# A Nanobody Against a DUF4325 Domain

Let me begin with an aspartate, a negative charge on a helix, right beside a positively charged arginine. It belonged to our target, a DUF4325 domain-containing protein from Paenibacillaceae, and the binder facing it was a nanobody. Every structure and outcome I will describe was computed, and none was measured.

The target sequence: MVVVVQDIVQGCHTNQDGDVVYNEIYQTIIDGQTVTVSFKGVSSVTSSFLNSAFIPLLDRSDLDHVKRNLKFVDSNKSINEMIIRRFKQEEDTIRA

The starting nanobody: QVQLVESGGGLVQAGGSLRLSCAASGFTFSSRNMHWYRQAPGKEREWVAAIESDGSYTHYADSVKGRFTISRDNAKNTVYLQMNSLKPEDTAVYYCNVRIRVSSSRIEHYWGQGTQVTVSS

Folding the sequences together gives this model.
């Protein structure tokens, strides 16, 4: 499954933006299938977006399952660093 | 103030059963998904099970599927873990967990102090 975020949201800034993305992808991830999220046309994301788009997947499966099935393409350094940092924060909180 | 208090742990022989409880306070329990995690000696804490806020869906780690059952009673603000067919590898401290979005940009985890489960062979 491939989701181009700008086909369904105008930006990646708010919890509301993230909720739209979450609702599109969550069932496929929970079913054990891969979702590829494309950031084509997106220059940055916020913690608010990430916290509603991807972190709630951890309410329904473990972190390793999410990391295996959630892929990102058409990204940039800023977006990659935000995503990596946010998932690392979550991992550290769970392991502590 | 959010509080989670686990109980029901103990020593049990392999093949036995235990029922854990987690009493919750300080948040709207009926609106939150609840989780069980466990941490075996020398290992990192790992996810065990989750139940959605209305009890409609449950999710399990592969290692416990078919043996463990998570449930909740929203009238008592309590989540349960029924553990059947226990194995020595289930020996761990079991933690109740809730994840709460406290602002648009911040999610907080809340943990109980844990309850020890020891499964002897």
């Amino acid at each position: 499954m491939v989701v181009v975020v700008q086909d369904i949201v105008q930006g990646c800034h708010t919890n509301q933006d993230g909720d739209v993305v979450y609702n599109e992808i969550y069932q496929t991830i929970i079913d054990g299938q891969t979702v590829t999220v494309s950031f084509k046309g997106v220059s940055s994301v916020t913690s608010s977006f990430l916290n509603s788009a991807f972190i709630p997947l951890l309410d329904r499966s473990d972190l390793d399952h999410v990391k295996r099935n959630l892929k990102f393409v058409d990204s940039n350094k800023s977006i990659n660093e935000m995503i990596i940092r946010r998932f690392k924060q979550e991992e550290d909180t769970i392991r502590a | 103030q959010v509080q989670l208090v686990e109980s029901g742990g103990g020593l049990v022989q392999a093949g036995g059963s235990l029922r854990l409880s987690c009493a919750a306070s300080g948040f709207t329990f009926s609106s939150r998904n609840m989780h069980w995690y466990r941490q075996a000696p020398g290992k990192e804490r790992e996810w065990v099970a989750a139940i959605e806020s209305d009890g409609s869906y449950t999710h399990y780690a592969d290692s416990v599927k078919g043996r463990f059952t998570i449930s909740r009673d929203n009238a008592k603000n309590t989540v349960y873990l029924q553990m059947n067919s226990l194995k020595p590898e289930d020996t761990a401290v079991y933690y109740c967990n809730v994840r709460i979005r406290v602002s648009s940009s911040r999610i907080e985890h809340y943990w109980g102090q844990g309850t020890q489960v020891t499964v002897s062979s």

Numbering ran sequentially along each chain, without an antibody scheme. That aspartate was the target's Asp59, and its neighbor was Arg60. Substitutions were always in the binder, and each candidate was compared with the baseline, the best design up to that point.

## The CDR3 loop and nearby CDR1

Arg99Tyr/Ser104Gly, set against the target, gave a predicted loss in affinity. The binder's Arg99 had formed a salt bridge with target Asp59 and held target Leu58, while its Ser104 had hydrogen-bonded to target Asn15 and Ser48. The candidate could not be placed reliably, and either substitution might have been responsible.

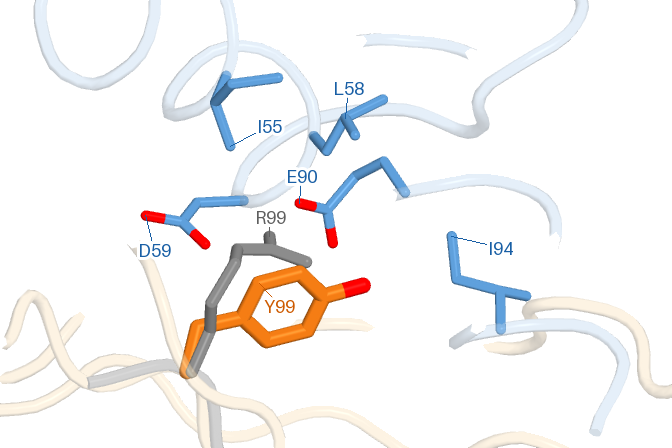
Arg99Tyr laid onto the earlier pose near target Leu58 and Asp59, with the old side chain gray, the new one orange and target residues blue. Dashes in these pictures mark polar contacts in a single prediction; some don't hold up in repeat predictions, and the text doesn't count them.

After Ser104Gly/Arg106Gln, the binder showed a large computed loss in affinity. Its Arg106 had only grazed target Asn51, and no dependable pose remained. Glycine removed a hydrogen-bonding hydroxyl and might have loosened the loop, but it was never tested alone.

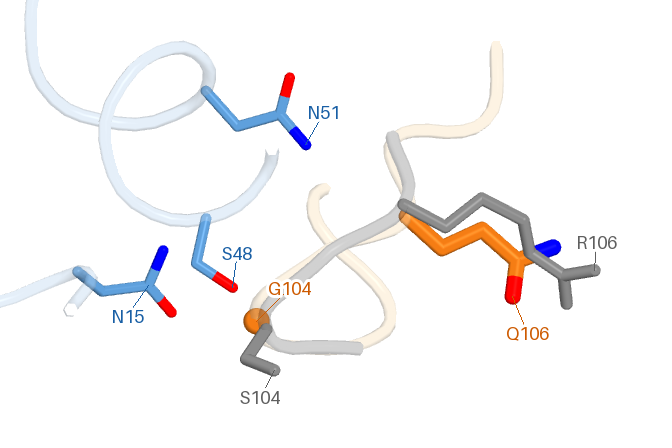
Ser104Gly/Arg106Gln beside target Asn15, Ser48 and Asn51.

For the binder carrying Asn33Val/Arg99Tyr, predicted association was on par with the baseline. The pose, however, was different. Both original residues had touched target Asp59. Now Val33 brushed target Ser47 and Ser48, while Tyr99 lay against target Asn15 and hydrogen-bonded to Gln16. The tie therefore said little about the original site, and the baseline stood.

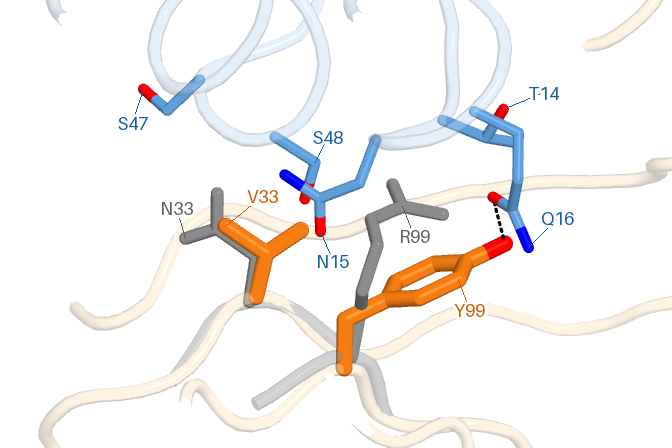
Asn33Val/Arg99Tyr near target Asn15, Gln16, Ser47 and Ser48, with the old binder laid onto the new pose.

Relative to the baseline, Ser105Arg weakened the modelled association. The serine's backbone had hydrogen-bonded to target Asn51, and with arginine the placement became uncertain. Perhaps a long, positive side chain suited this spot poorly.

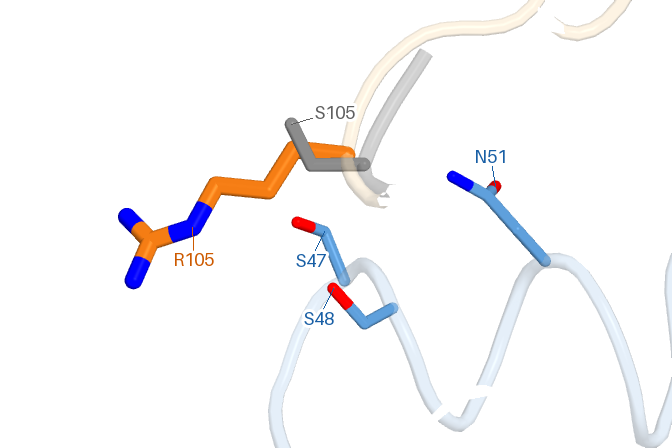
Ser105Arg beside target Ser47, Ser48 and Asn51.

Under Arg101Lys, predicted binding was essentially unaffected. The arginine had rested on target Asn15, whereas lysine just skimmed target Asn15 and Ser52. That contact apparently contributed little, and the starting design remained the baseline.

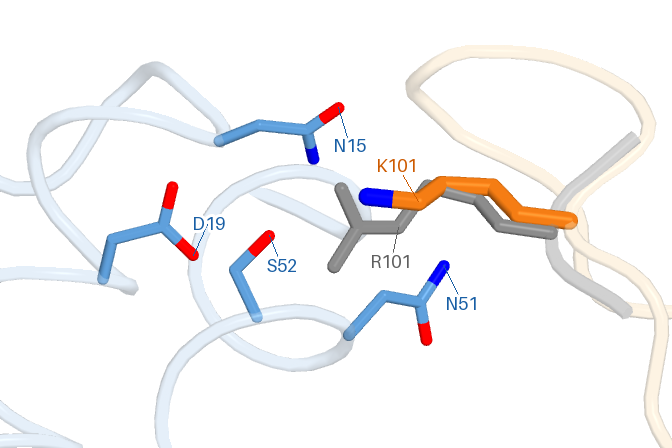
Arg101Lys near target Asn15 and Ser52.

## CDR2 and the target's Arg60

Our note on Glu52Leu read: probably a better binder, by prediction. Notice that it gave up a salt bridge to target Arg60, and leucine only lightly touched that residue and target Asp59. Meanwhile the binder's Tyr57 settled against target Ile30 and Arg60, hydrogen-bonding to the arginine's backbone, although binder contacts with target Leu58 and Ser61 were lost. Removing a negative charge near target Asp59 may have helped, as may the tyrosine's new contacts. This became the baseline.

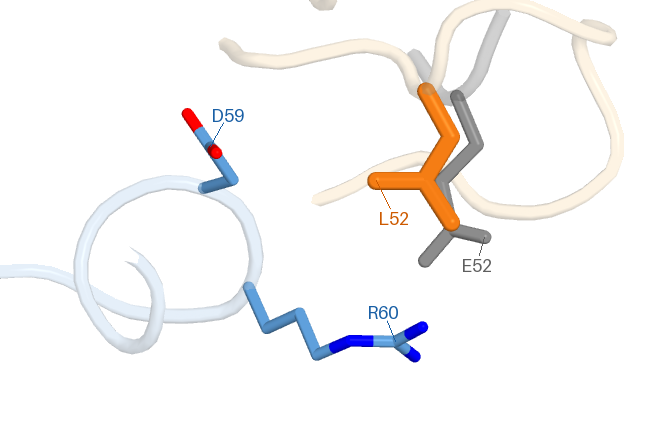
Glu52Leu beside target Asp59 and Arg60.

The candidate Ser105Lys/Ile107Phe registered a large predicted loss in affinity. Both original residues had contacted target Asn51, and the isoleucine also leaned on target Ile55. No reliable complex emerged. A positive charge at binder position 105 was again a suspect, but so was the bulkier ring.

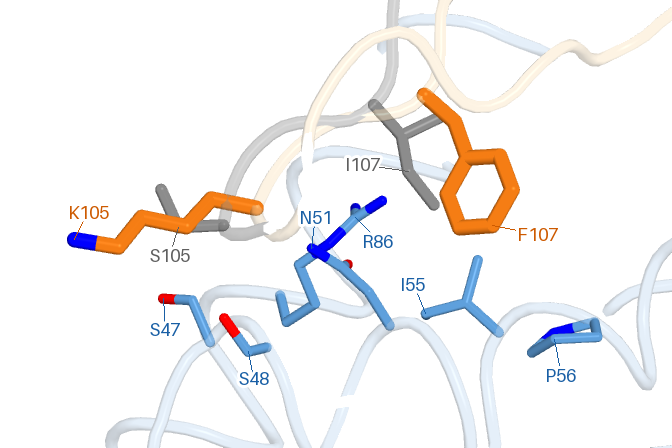
Ser105Lys/Ile107Phe near target Asn51 and Ile55.

After Tyr57Trp/Arg106Tyr, expected affinity fell far below the baseline. The pair replaced the tyrosine lying on target Ile30 and Arg60 and the arginine skirting target Asn51. With the pose unresolved, neither new ring could be singled out.

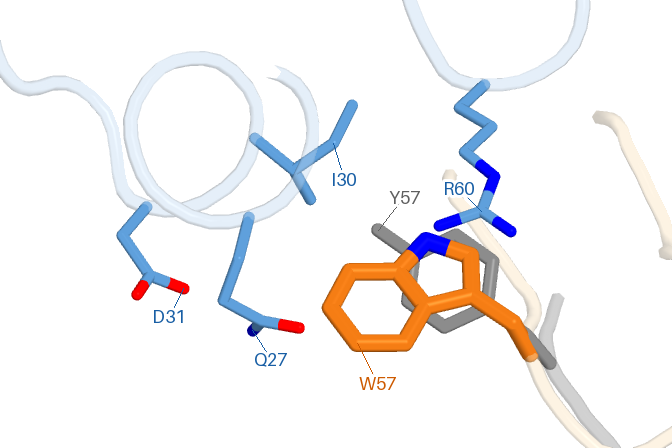
Tyr57Trp near target Ile30 and Arg60.

With Tyr57Thr, modelled association matched the baseline. Threonine left target Ile30 and scarcely reached Arg60. However, the binder's His59 gained a hydrogen bond to that arginine, and its Trp47 gained packing against target Arg60 and Ser61. Those gains plausibly offset the missing ring and contacts lost elsewhere. The tyrosine stayed.

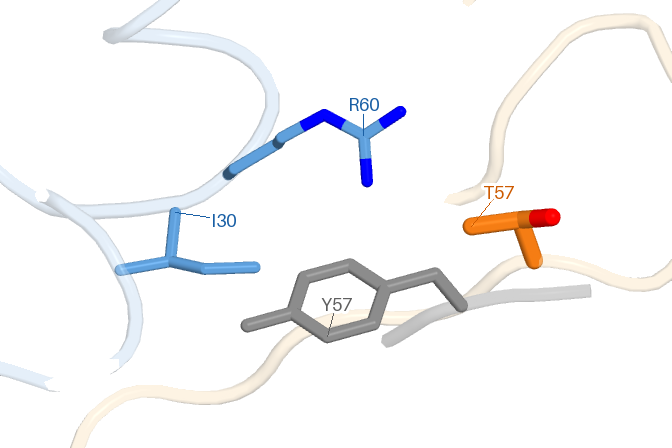
Tyr57Thr beside target Ile30 and Arg60.

Compared with the baseline, Tyr57Val greatly weakened the predicted association. The tyrosine's hold on target Ile30 and Arg60 gave way to no trustworthy pose. Valine is nearly threonine's shape, with a methyl replacing the hydroxyl, so I inferred that polarity mattered more here than size.

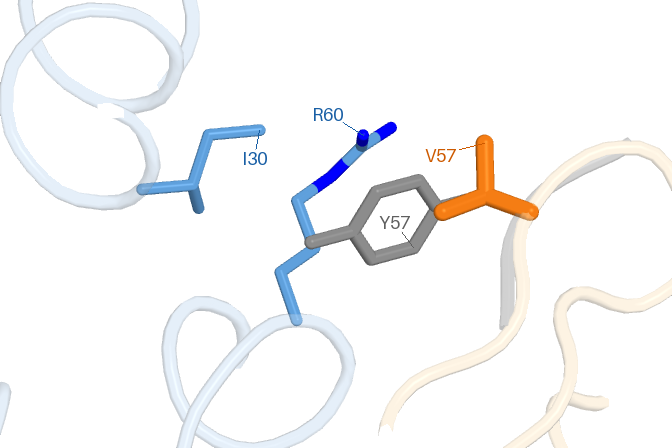
Tyr57Val laid onto the earlier pose near target Ile30 and Arg60.

## Around the target's Asp59 and Asn51

Under Arg99Tyr alone, computed binding was far worse. Tyrosine could not supply the arginine's salt bridge to target Asp59, and the binder found no convincing position. This pointed to the charge pair as an anchor for this pose, consistent with the earlier tie having come in a different one.

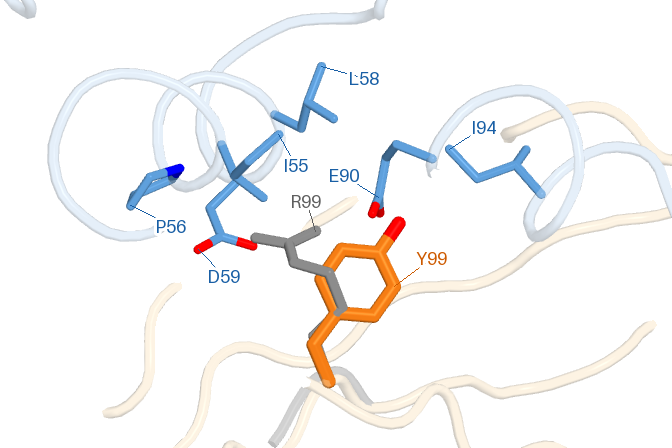
Arg99Tyr laid onto the earlier pose near target Ile55, Leu58 and Asp59.

The verdict on Arg99Phe was a probably much worse binder, as modelled. The same salt bridge was removed, and the pose was again uncertain. With or without a hydroxyl, a neutral ring seemed a poor partner for target Asp59.

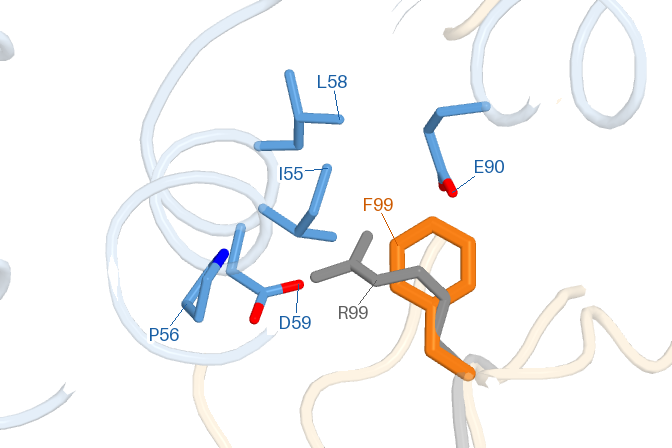
Arg99Phe laid onto the earlier pose near target Ile55, Leu58 and Asp59.

Ser105Asp, evaluated against the target, gave a predicted gain in affinity. Aspartate kept serine's backbone hydrogen bond to target Asn51, so the contacts did not explain the gain. Together with the arginine and lysine results, it suggested a preference for a short or negative side chain. It joined Glu52Leu in the baseline.

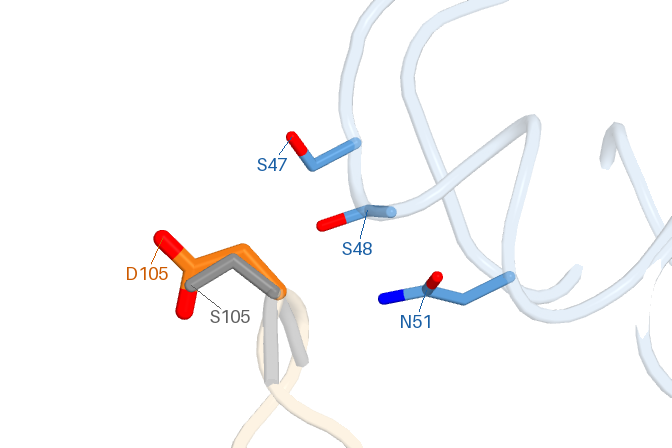
Ser105Asp beside target Ser47, Ser48 and Asn51.

After Ala50Ile, the binder showed a steep drop in computed affinity. Alanine had sat just within reach of target Asp59, and isoleucine left no credible pose. A larger, branched hydrocarbon probably crowded the aspartate and its polar partners.

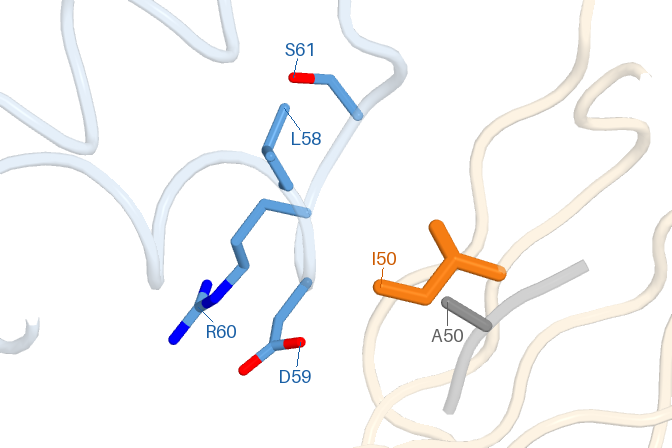
Ala50Ile near target Asp59 and Arg60.

## CDR2 and the flanks of CDR3

For the binder carrying Tyr57Gln/Arg101Pro, predicted association was strongly favored over the baseline. Glutamine traded tyrosine's packing and backbone contact for a hydrogen bond to target Arg60. Proline gave up target Asn15 and made no lasting contact. The binder's Trp47 gained packing on target Arg60 and Ser61, and its Ala50 closed on target Asp59, while its Arg45 and His59 each lost a contact. Glutamine fitted the apparent preference for polarity, and proline may have stiffened CDR3, but their contributions could not be separated. Both entered the baseline.

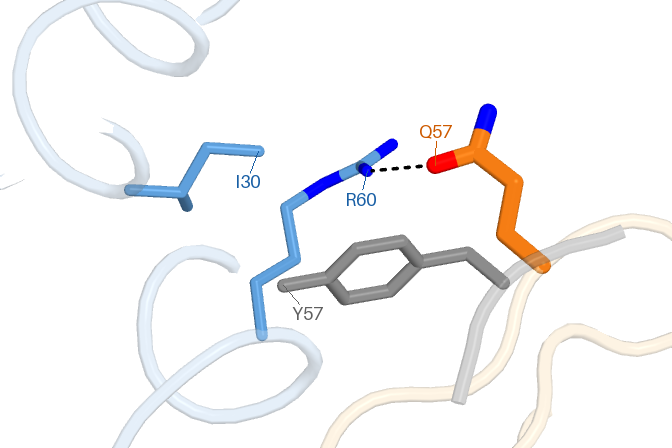
Tyr57Gln beside target Ile30 and Arg60.

Relative to that baseline, Ile107Leu/His109Phe sharply weakened the modelled association. Leucine still lay against target Asn51, and the binder's Asp105 gained contact with target Ser47. Phenylalanine kept histidine's packing on target Glu90 and Thr93 but lost the hydrogen bond to Glu90. That bond was a plausible cause, though the leucine could not be excluded.

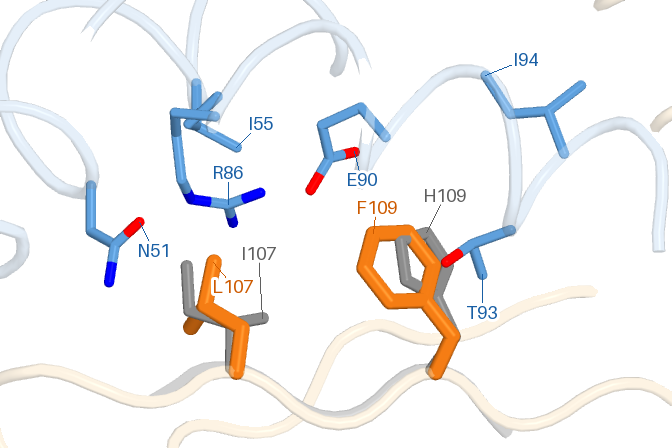
Ile107Leu/His109Phe near target Asn51, Glu90 and Thr93.

## The interface as a whole

The best design carried Glu52Leu/Tyr57Gln/Arg101Pro/Ser105Asp. It had a confidently modelled interface and was predicted to bind far better than the start.

Its sequence: QVQLVESGGGLVQAGGSLRLSCAASGFTFSSRNMHWYRQAPGKEREWVAAILSDGSQTHYADSVKGRFTISRDNAKNTVYLQMNSLKPEDTAVYYCNVRIPVSSDRIEHYWGQGTQVTVSS

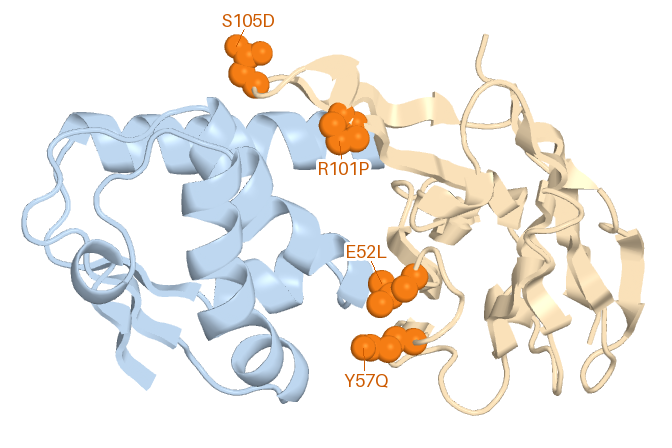
The final complex, with the target pale blue, the binder pale orange and side chains differing from the start as orange spheres.

So what did this target want? Around its Asp59, the predictions favored a positive arginine at binder position 99, hydrogen bonds from the binder's Asn33 and His35, and a small alanine at 50. Beside target Arg60, they favored leucine over glutamate at binder position 52 and a polar residue at 57, best of all glutamine paired with proline at 101.

Along CDR3, they favored aspartate at 105 and, less certainly, keeping Ser104, Ile107 and His109, which were only changed in pairs. The binder's framework contacts were never varied: Trp47 lay on target Arg60 through Asp62, Tyr37 and Trp111 on target Ile94, and Glu44 formed a salt bridge with target Arg95.

In this pose, the predictions argued against aromatic rings at binder position 99, extra bulk at 50, valine at 57 and long, positive side chains at 105.